A phenylalanine on a helix, with acidic side chains clustered nearby, marks this site on a response regulatory domain-containing protein. The binder was a nanobody, numbered here sequentially along its chain. All structures and binding changes below came from a computational model, not from observation.

Target: MSPTLPGNTGLPCRLILVVEDEPTIREFLCEILEDEGFATQGVPTADEALVFIDRHPEQVRLLLTDITMPGTLNGAGLANRVRERWPAMPVLVMSGYETPQSSGIRYPVSFIRKPWTIGQILDSVGDALKPEGGRLQ

Starting nanobody: QVQLQESGGGLVQPGGSLRLSCAASGDVSGIHMMGWYRQSPGKQRELVATISRGGKTNHVYSVKGRFTISRENAKNAWYLQMNSLKPEDTGVYYCHALRDATQLSWGQGTQVTVSS

This is the structural model for those sequences.
């Protein structure tokens, strides 16, 4: 995967950053998104996701993250920090049965309840990438 | 439910080869990803290789070039061909399947020991 060179003219697709601690699910998510033409990068933790975004903020068009992950920072904390530092970056959160509010998310985010289907993921990603004002329930 | 059964583990000398097999039974129609994890002594279980329903494979760096995952859809089975085995490859190998996008199933594990 080779997104746009930093600060250069080319315009390769920006990627969806997929944050999921289970490797098989992470690979599956990346595969279904890539089959739809999206570029992806998977990471196993919120901490690694923050490092990636901090280094390549222009390369990330969407953060797709699970809420429950091991480590110091979970997906809710990740979502908050991303929305605070990069307010233009869309965030889509995958949640078992928690609402965004019960997880400590303080900003509007898109979310998907688990268990999800391939169709639900693709629809939600498409909705999350819409320009402002296109979001509806 | 999906039931998974591994076979093919054993004791082998460094540089040797083993072929692991996993057979799936039960409700196999929803399986989207198949693969192998391993658990080395004193470590957590880690991914080794995956293969998708469409045949796309992925191997972790430490086994790339030495291990090859493959599948046989007619038998609902997948395999891990392990060549050039090293003592670091010693561990319990688990086959796994991802069903309906979010549900992982695991086999019981098969021991692979690489030792002189």
């Amino acid at each position: 995967m080779s997104p746009t060179l930093p600060g250069n003219t080319g315009l390769p697709c920006r990627l969806i950053l997929v944050v999921e601690d289970e490797p098989t699910i992470r690979e599956f998510l990346c595969e279904i998104l890539e089959d739809e033409g999206f570029a992806t990068q998977g990471v196993p933790t919120a901490d690694e996701a923050l490092v990636f975004i901090d280094r390549h903020p222009e390369q990330v068009r969407l953060l797709l993250t699970d809420i429950t992950m091991p480590g110091t920072l979970n997906g809710a904390g990740l979502a908050n920090r991303v929305r605070e530092r990069w307010p233009a970056m869309p965030v889509l959160v995958m949640s078992g049965y928690e609402t965004p509010q019960s997880s400590g998310i303080r900003y509007p985010v898109s979310f998907i309840r688990k268990p999800w289907t391939i169709g639900q993921i693709l629809d939600s990603v498409g909705d999350a990438l819409k320009p402002e004002g296109g979001r509806l329930q | 439910q999906v039931q998974l059964q591994e076979s093919g583990g054993g004791l082998v000398q460094p540089g040797g080869s083993l072929r692991l097999s996993c057979a799936a039974s039960g409700d196999v129609s929803g399986i989207h990803m198949m693969g192998w994890y391993r658990q080395s002594p004193g470590k957590q279980r880690e991914l080794v290789a995956t293969i998708s329903r469409g045949g796309k494979t992925n191997h972790v760096y430490s086994v790339k070039g030495r291990f090859t995952i493959s599948r046989e859809n007619a038998k609902n089975a997948w395999y891990l061909q392990m060549n050039s085995l090293k003592p670091e490859d010693t561990g319990v190998y688990y086959c796994h399947a991802l069903r309906d996008a979010t549900q992982l199933s695991w086999g019981q594990g098969t021991q692979v020991t690489v030792s002189s």

That phenylalanine, the target's F28, lay against the nanobody's CDR1 and CDR3. CDR2 faced the target's E27, E31 and E34, while framework residues met E22, P23 and T24. Each variant was built on the incumbent, the best design so far, and compared with it.

## Variant 1: S52T, D100E

In CDR2, S52 hydrogen-bonded to the target's E31, while D100 in CDR3 only grazed the target's W116. Predicted affinity was lower with these swaps. No reliable pose emerged, so the cause was unclear, although threonine's extra methyl might have disturbed the hydrogen bond.

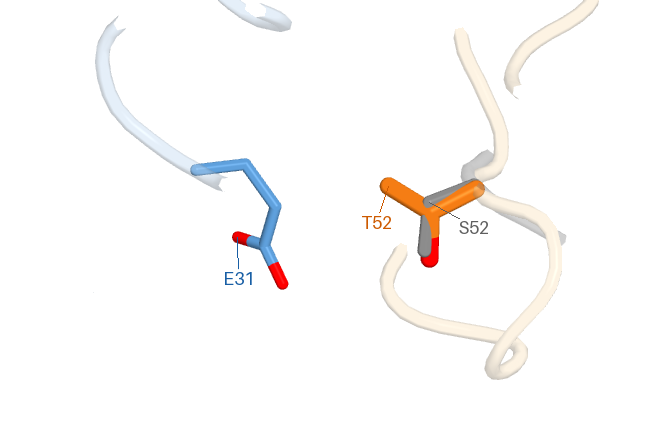
S52T beside target E31, with the old side chain gray, the new one orange and target residues blue. Here and below, any dashes link polar atoms that lie close in one sampled model; a bond that most other predictions lack is treated as absent in the text.

## Variant 2: M33L, N58Y

CDR1's M33 rested on the target's T24 and F28, and CDR2's N58 hydrogen-bonded to its E27. The predicted effect was strongly negative. The model could not place the variant convincingly, leaving no basis for blaming either swap.

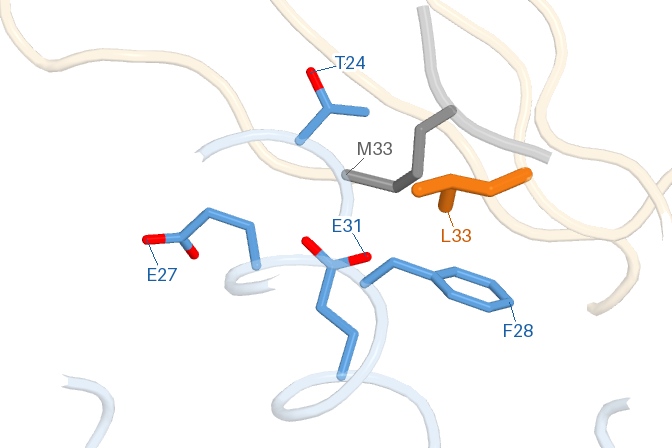
M33L with target T24, E27, F28 and E31.

## Variant 3: H32K, D100E

H32 in CDR1 lay against the target's F28 and I118, and D100 skimmed its W116. The pair was expected to reduce affinity. With the pose uncertain, contacts offered no explanation.

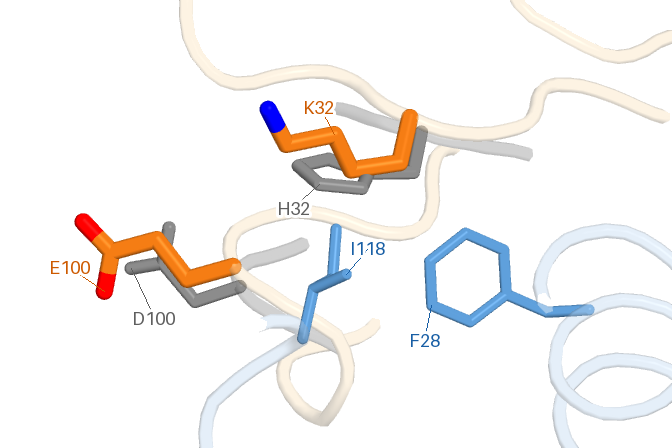
H32K and D100E with target F28 and I118.

## Variant 4: K56A, L104H

CDR2's K56 formed a salt bridge with the target's E34, and CDR3's L104 leaned on its E22 and T24. A large predicted loss followed, with no dependable pose. Alanine cannot form that bridge and histidine is more polar than leucine, so either could have contributed.

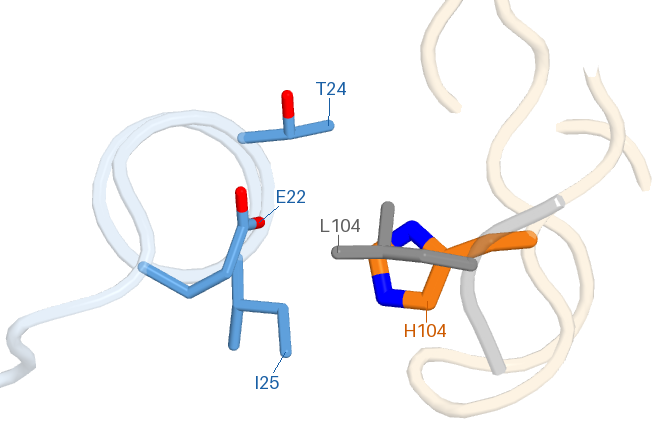
L104H with target E22, T24 and I25.

## Variant 5: L98I, L104F

L98 in CDR3 nestled against the target's T24, I25 and F28, with L104 nearby on E22 and T24. These swaps were predicted to be very damaging, and the binding geometry was unresolved. Both kept hydrophobic character, suggesting that shape mattered too.

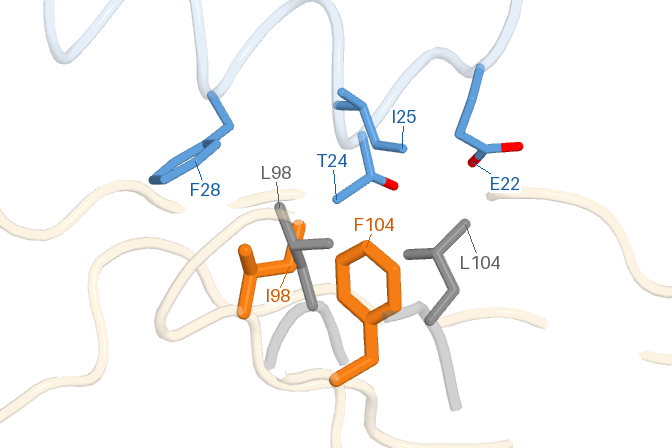
L98I and L104F with target E22, T24, I25 and F28.

## Variant 6: S52Y, L104I

These swaps replaced the serine bonded to the target's E31 and the leucine on its E22 and T24. Predicted affinity was essentially unchanged, and the incumbent stayed.

Y52 reached across the target's F28, E31, I32 and D35, hydrogen-bonding to D35, while I104 touched E22 and I25. The nanobody's M33 and K56 picked up E31 and its Y37 packed against T24, but M33 lost T24 and L98 lost I25. Gains and losses may have cancelled.

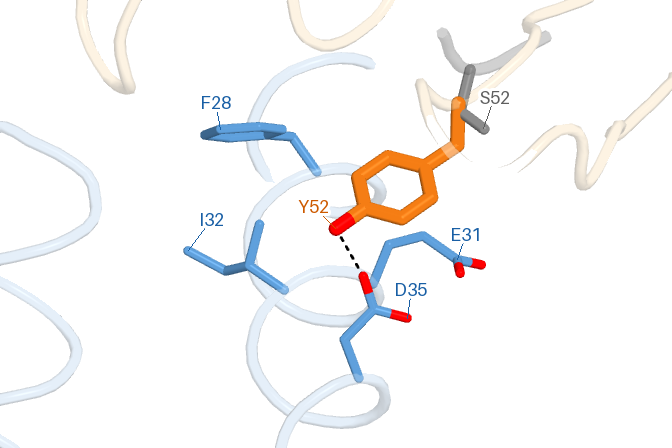
S52Y with target F28, E31, I32 and D35.

## Variant 7: M33Q, L98S

M33 and L98 both covered the target's T24 and F28, with L98 also reaching I25. Predicted affinity was much lower. No trustworthy pose was found, but polar replacements plausibly stripped away the hydrophobic cover of F28.

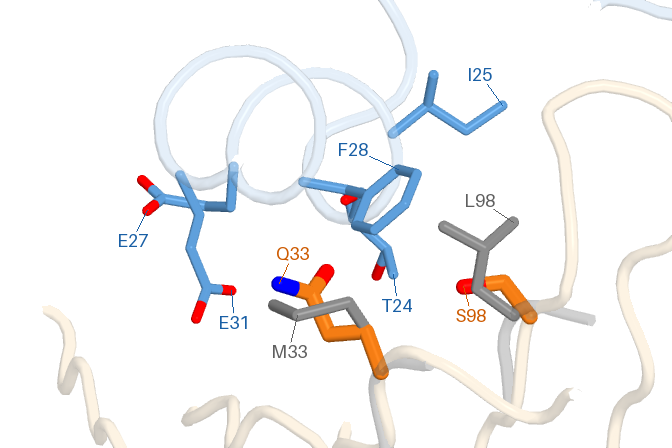
M33Q and L98S overlaid on the earlier pose, with target T24, I25, E27, F28 and E31.

## Variant 8: N58P, L104F

N58 had its hydrogen bond to the target's E27, and L104 sat on its E22 and T24. The pair was predicted to be tolerated, without displacing the incumbent.

P58 rested against E27, and F104 added I25 to the leucine's contacts. Phenylalanine could evidently fit here, which cast suspicion on L98I in variant 5, though the differing partner swaps prevented a firm conclusion.

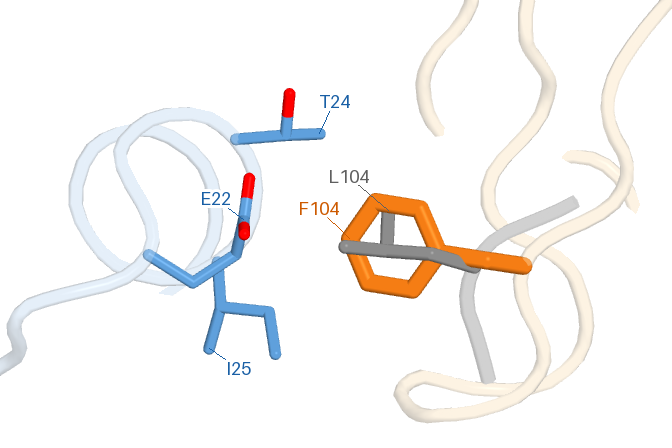
L104F with target E22, T24 and I25.

## Variant 9: K56R, D100E

K56 paired with the target's E34, and D100 had only its faint contact with W116. The predicted effect was positive, and this became the incumbent.

R56 kept the E34 salt bridge and also lay against the target's E31, while E100 still only brushed W116. Arginine's broad, charged tip probably suited this acidic stretch, though neither swap was tested alone.

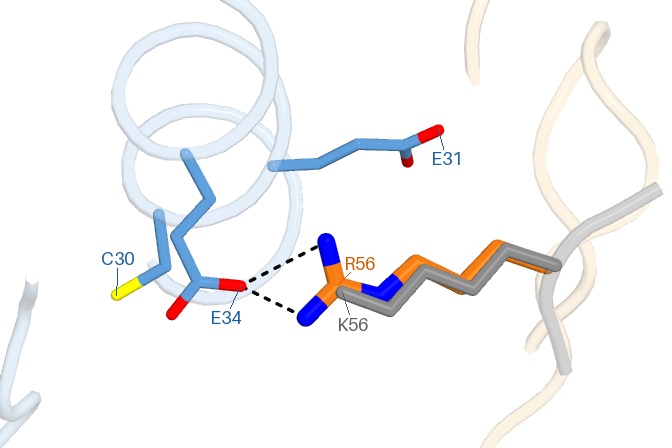
K56R with target C30, E31 and E34.

## Variant 10: N58Y, L98M

N58 touched and hydrogen-bonded to the target's E27, while L98 contacted its T24, I25 and F28. The combination was expected to enhance affinity greatly, and both swaps were carried forward.

Y58 lay on the target's P23 and E27, and M98 kept T24 and F28 but released I25. Elsewhere in the nanobody, H32 reached I32, while S52 packed against E31 and the G54 backbone hydrogen-bonded to it. Y37 lost its bond to E22, and H96 left T24.

Flexible methionine may have let the nanobody settle differently, with tyrosine's ring against the proline. N58Y had also been in variant 2, so its value apparently depended on its surroundings.

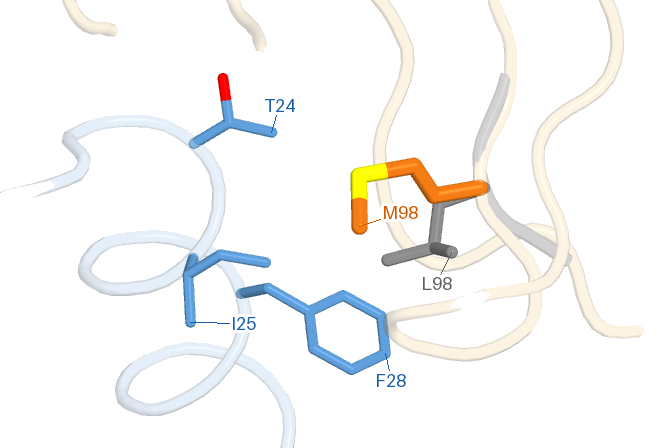
L98M with target T24, I25 and F28, the old binder overlaid on the new pose.

## Variant 11: R56N, T102S

By now R56 bridged to the target's E27 and E34 and lay along C30 and E31. CDR3's T102 scarcely reached the target's P115. The result was a large predicted loss.

The pose shifted, with N56 hydrogen-bonding to E31 and S102 touching W116. The nanobody's Y37 gained contacts with E22, P23 and T24, but the previous variant's gains at I32 and E31 disappeared. Losing the salt bridges was the likeliest cause, consistent with K56A.

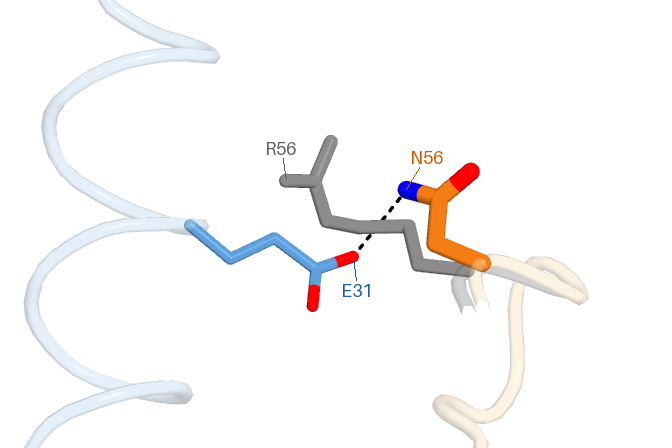
R56N with target E31, the old binder overlaid on the new pose.

## Variant 12: R53Y, M98Y

CDR2's R53 made glancing contact with the target's E31, and M98 sat on its T24 and F28. The pair was predicted to be severely damaging and gave no credible pose. Tyrosine may have been too bulky at 98, and removing a positive charge near the acidic helix could also have hurt.

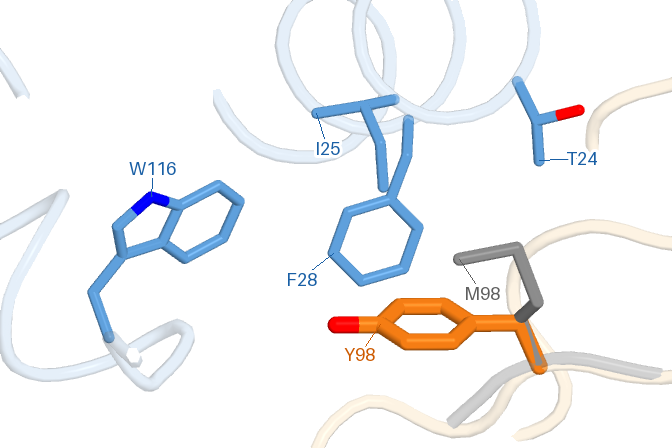
M98Y overlaid on the earlier pose, with target T24, I25, F28 and W116.

## Variant 13: G30S, Y58N

The nanobody's G30, in CDR1, had no consistent target contact, whereas Y58 covered the target's P23 and E27. Predicted affinity was far lower, and the pose was indeterminate. Giving up the ring was a plausible cause, but replacing glycine could also have restricted the loop.

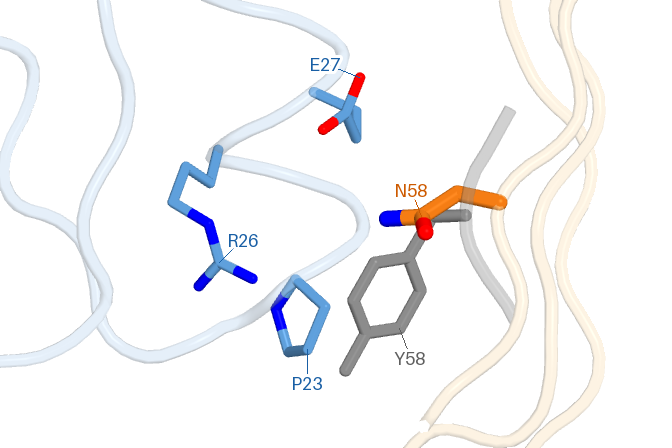
Y58N with target P23, R26 and E27.

## Variant 14: R99F, E100L

CDR3's R99 lightly touched the target's F28 and I118. In this incumbent, E100 lay against the target's T117 and I118 and hydrogen-bonded to the I118 backbone. The predicted effect was sharply negative. No pose was reliable, but leucine's side chain could not have supplied that hydrogen bond.

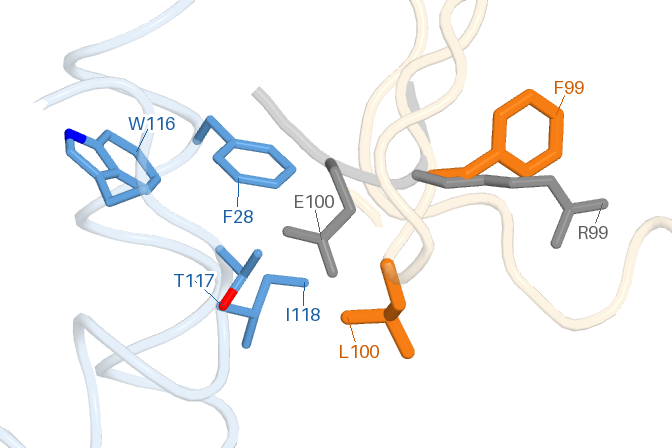
R99F and E100L overlaid on the earlier pose, with target F28, W116, T117 and I118.

## Variant 15: S52Y, E100Y

S52 touched and hydrogen-bonded to the target's E31, and E100 engaged its T117 and I118. This pair was expected to reduce affinity substantially, and its placement was unclear. S52Y had been accommodated in variant 6, which pointed toward the loss of E100, although the incumbent had changed since.

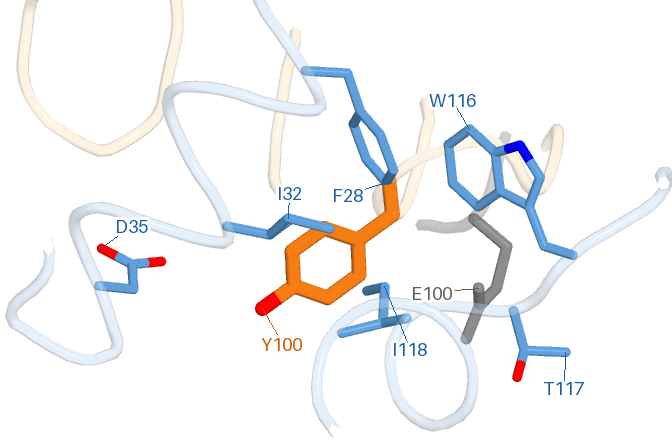
E100Y overlaid on the earlier pose, with target F28, I32, D35, W116, T117 and I118.

## Variant 16: H32K, M33L

H32 contacted the target's F28, I32 and I118, and M33 its T24, E27 and F28. The swaps were predicted to be advantageous, giving a new incumbent.

Both positions kept those contacts, and K32 added a salt bridge to the target's D35, while R56 slipped off E31. Lysine's hydrocarbon stem probably preserved the packing as its tip reached the acid. Each swap had appeared in a losing pair on the starting design, so context seemed to matter.

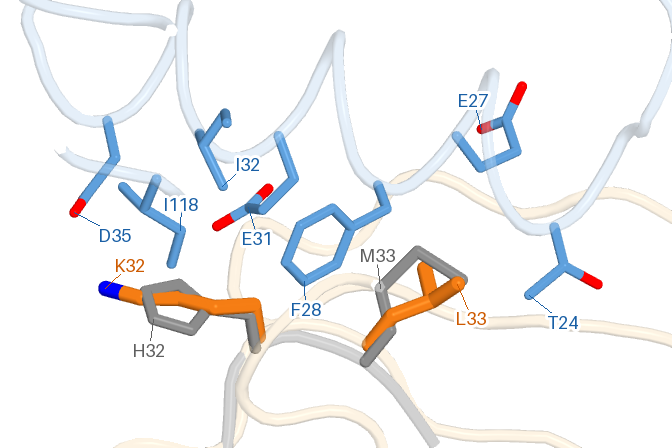
H32K and M33L with target T24, E27, F28, E31, I32, D35 and I118.

## What the target wants

The best design was variant 16, carrying H32K, M33L, K56R, N58Y, L98M and D100E. Its modelled interface was confident, and its predicted affinity was much higher than at the start.

Final nanobody: QVQLQESGGGLVQPGGSLRLSCAASGDVSGIKLMGWYRQSPGKQRELVATISRGGRTYHVYSVKGRFTISRENAKNAWYLQMNSLKPEDTGVYYCHAMREATQLSWGQGTQVTVSS

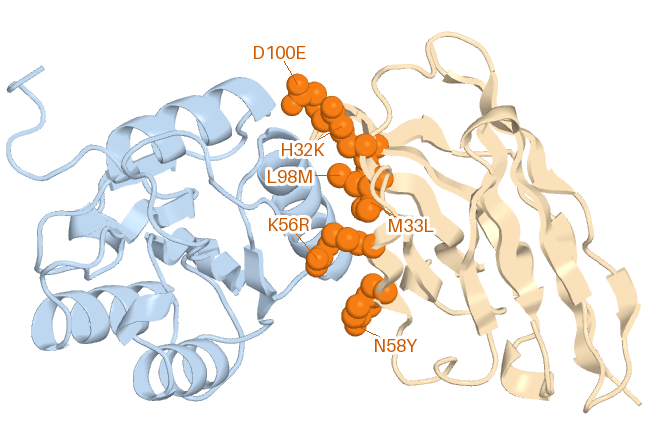
The final complex, target pale blue and binder pale orange, with side chains changed from the start as orange spheres.

The predictions favored nonaromatic, hydrophobic side chains on the target's T24 and F28, supplied by L33 and M98. Along the acidic helix they favored long, positive ones, with K32 reaching D35 and R56 reaching E27 and E34, while S52 and the G54 backbone bonded to E31. At one end, Y58 and L47 covered the target's P23 and Y37 bonded to T24. At the other, E100 bonded to the I118 backbone and A101 met W116.

They disfavored variants with polar residues at 33 and 98, a branched isoleucine or bulky tyrosine at 98, no charge at 56, or leucine or tyrosine at 100. Since every swap came paired with another, these preferences remain inferences about combinations.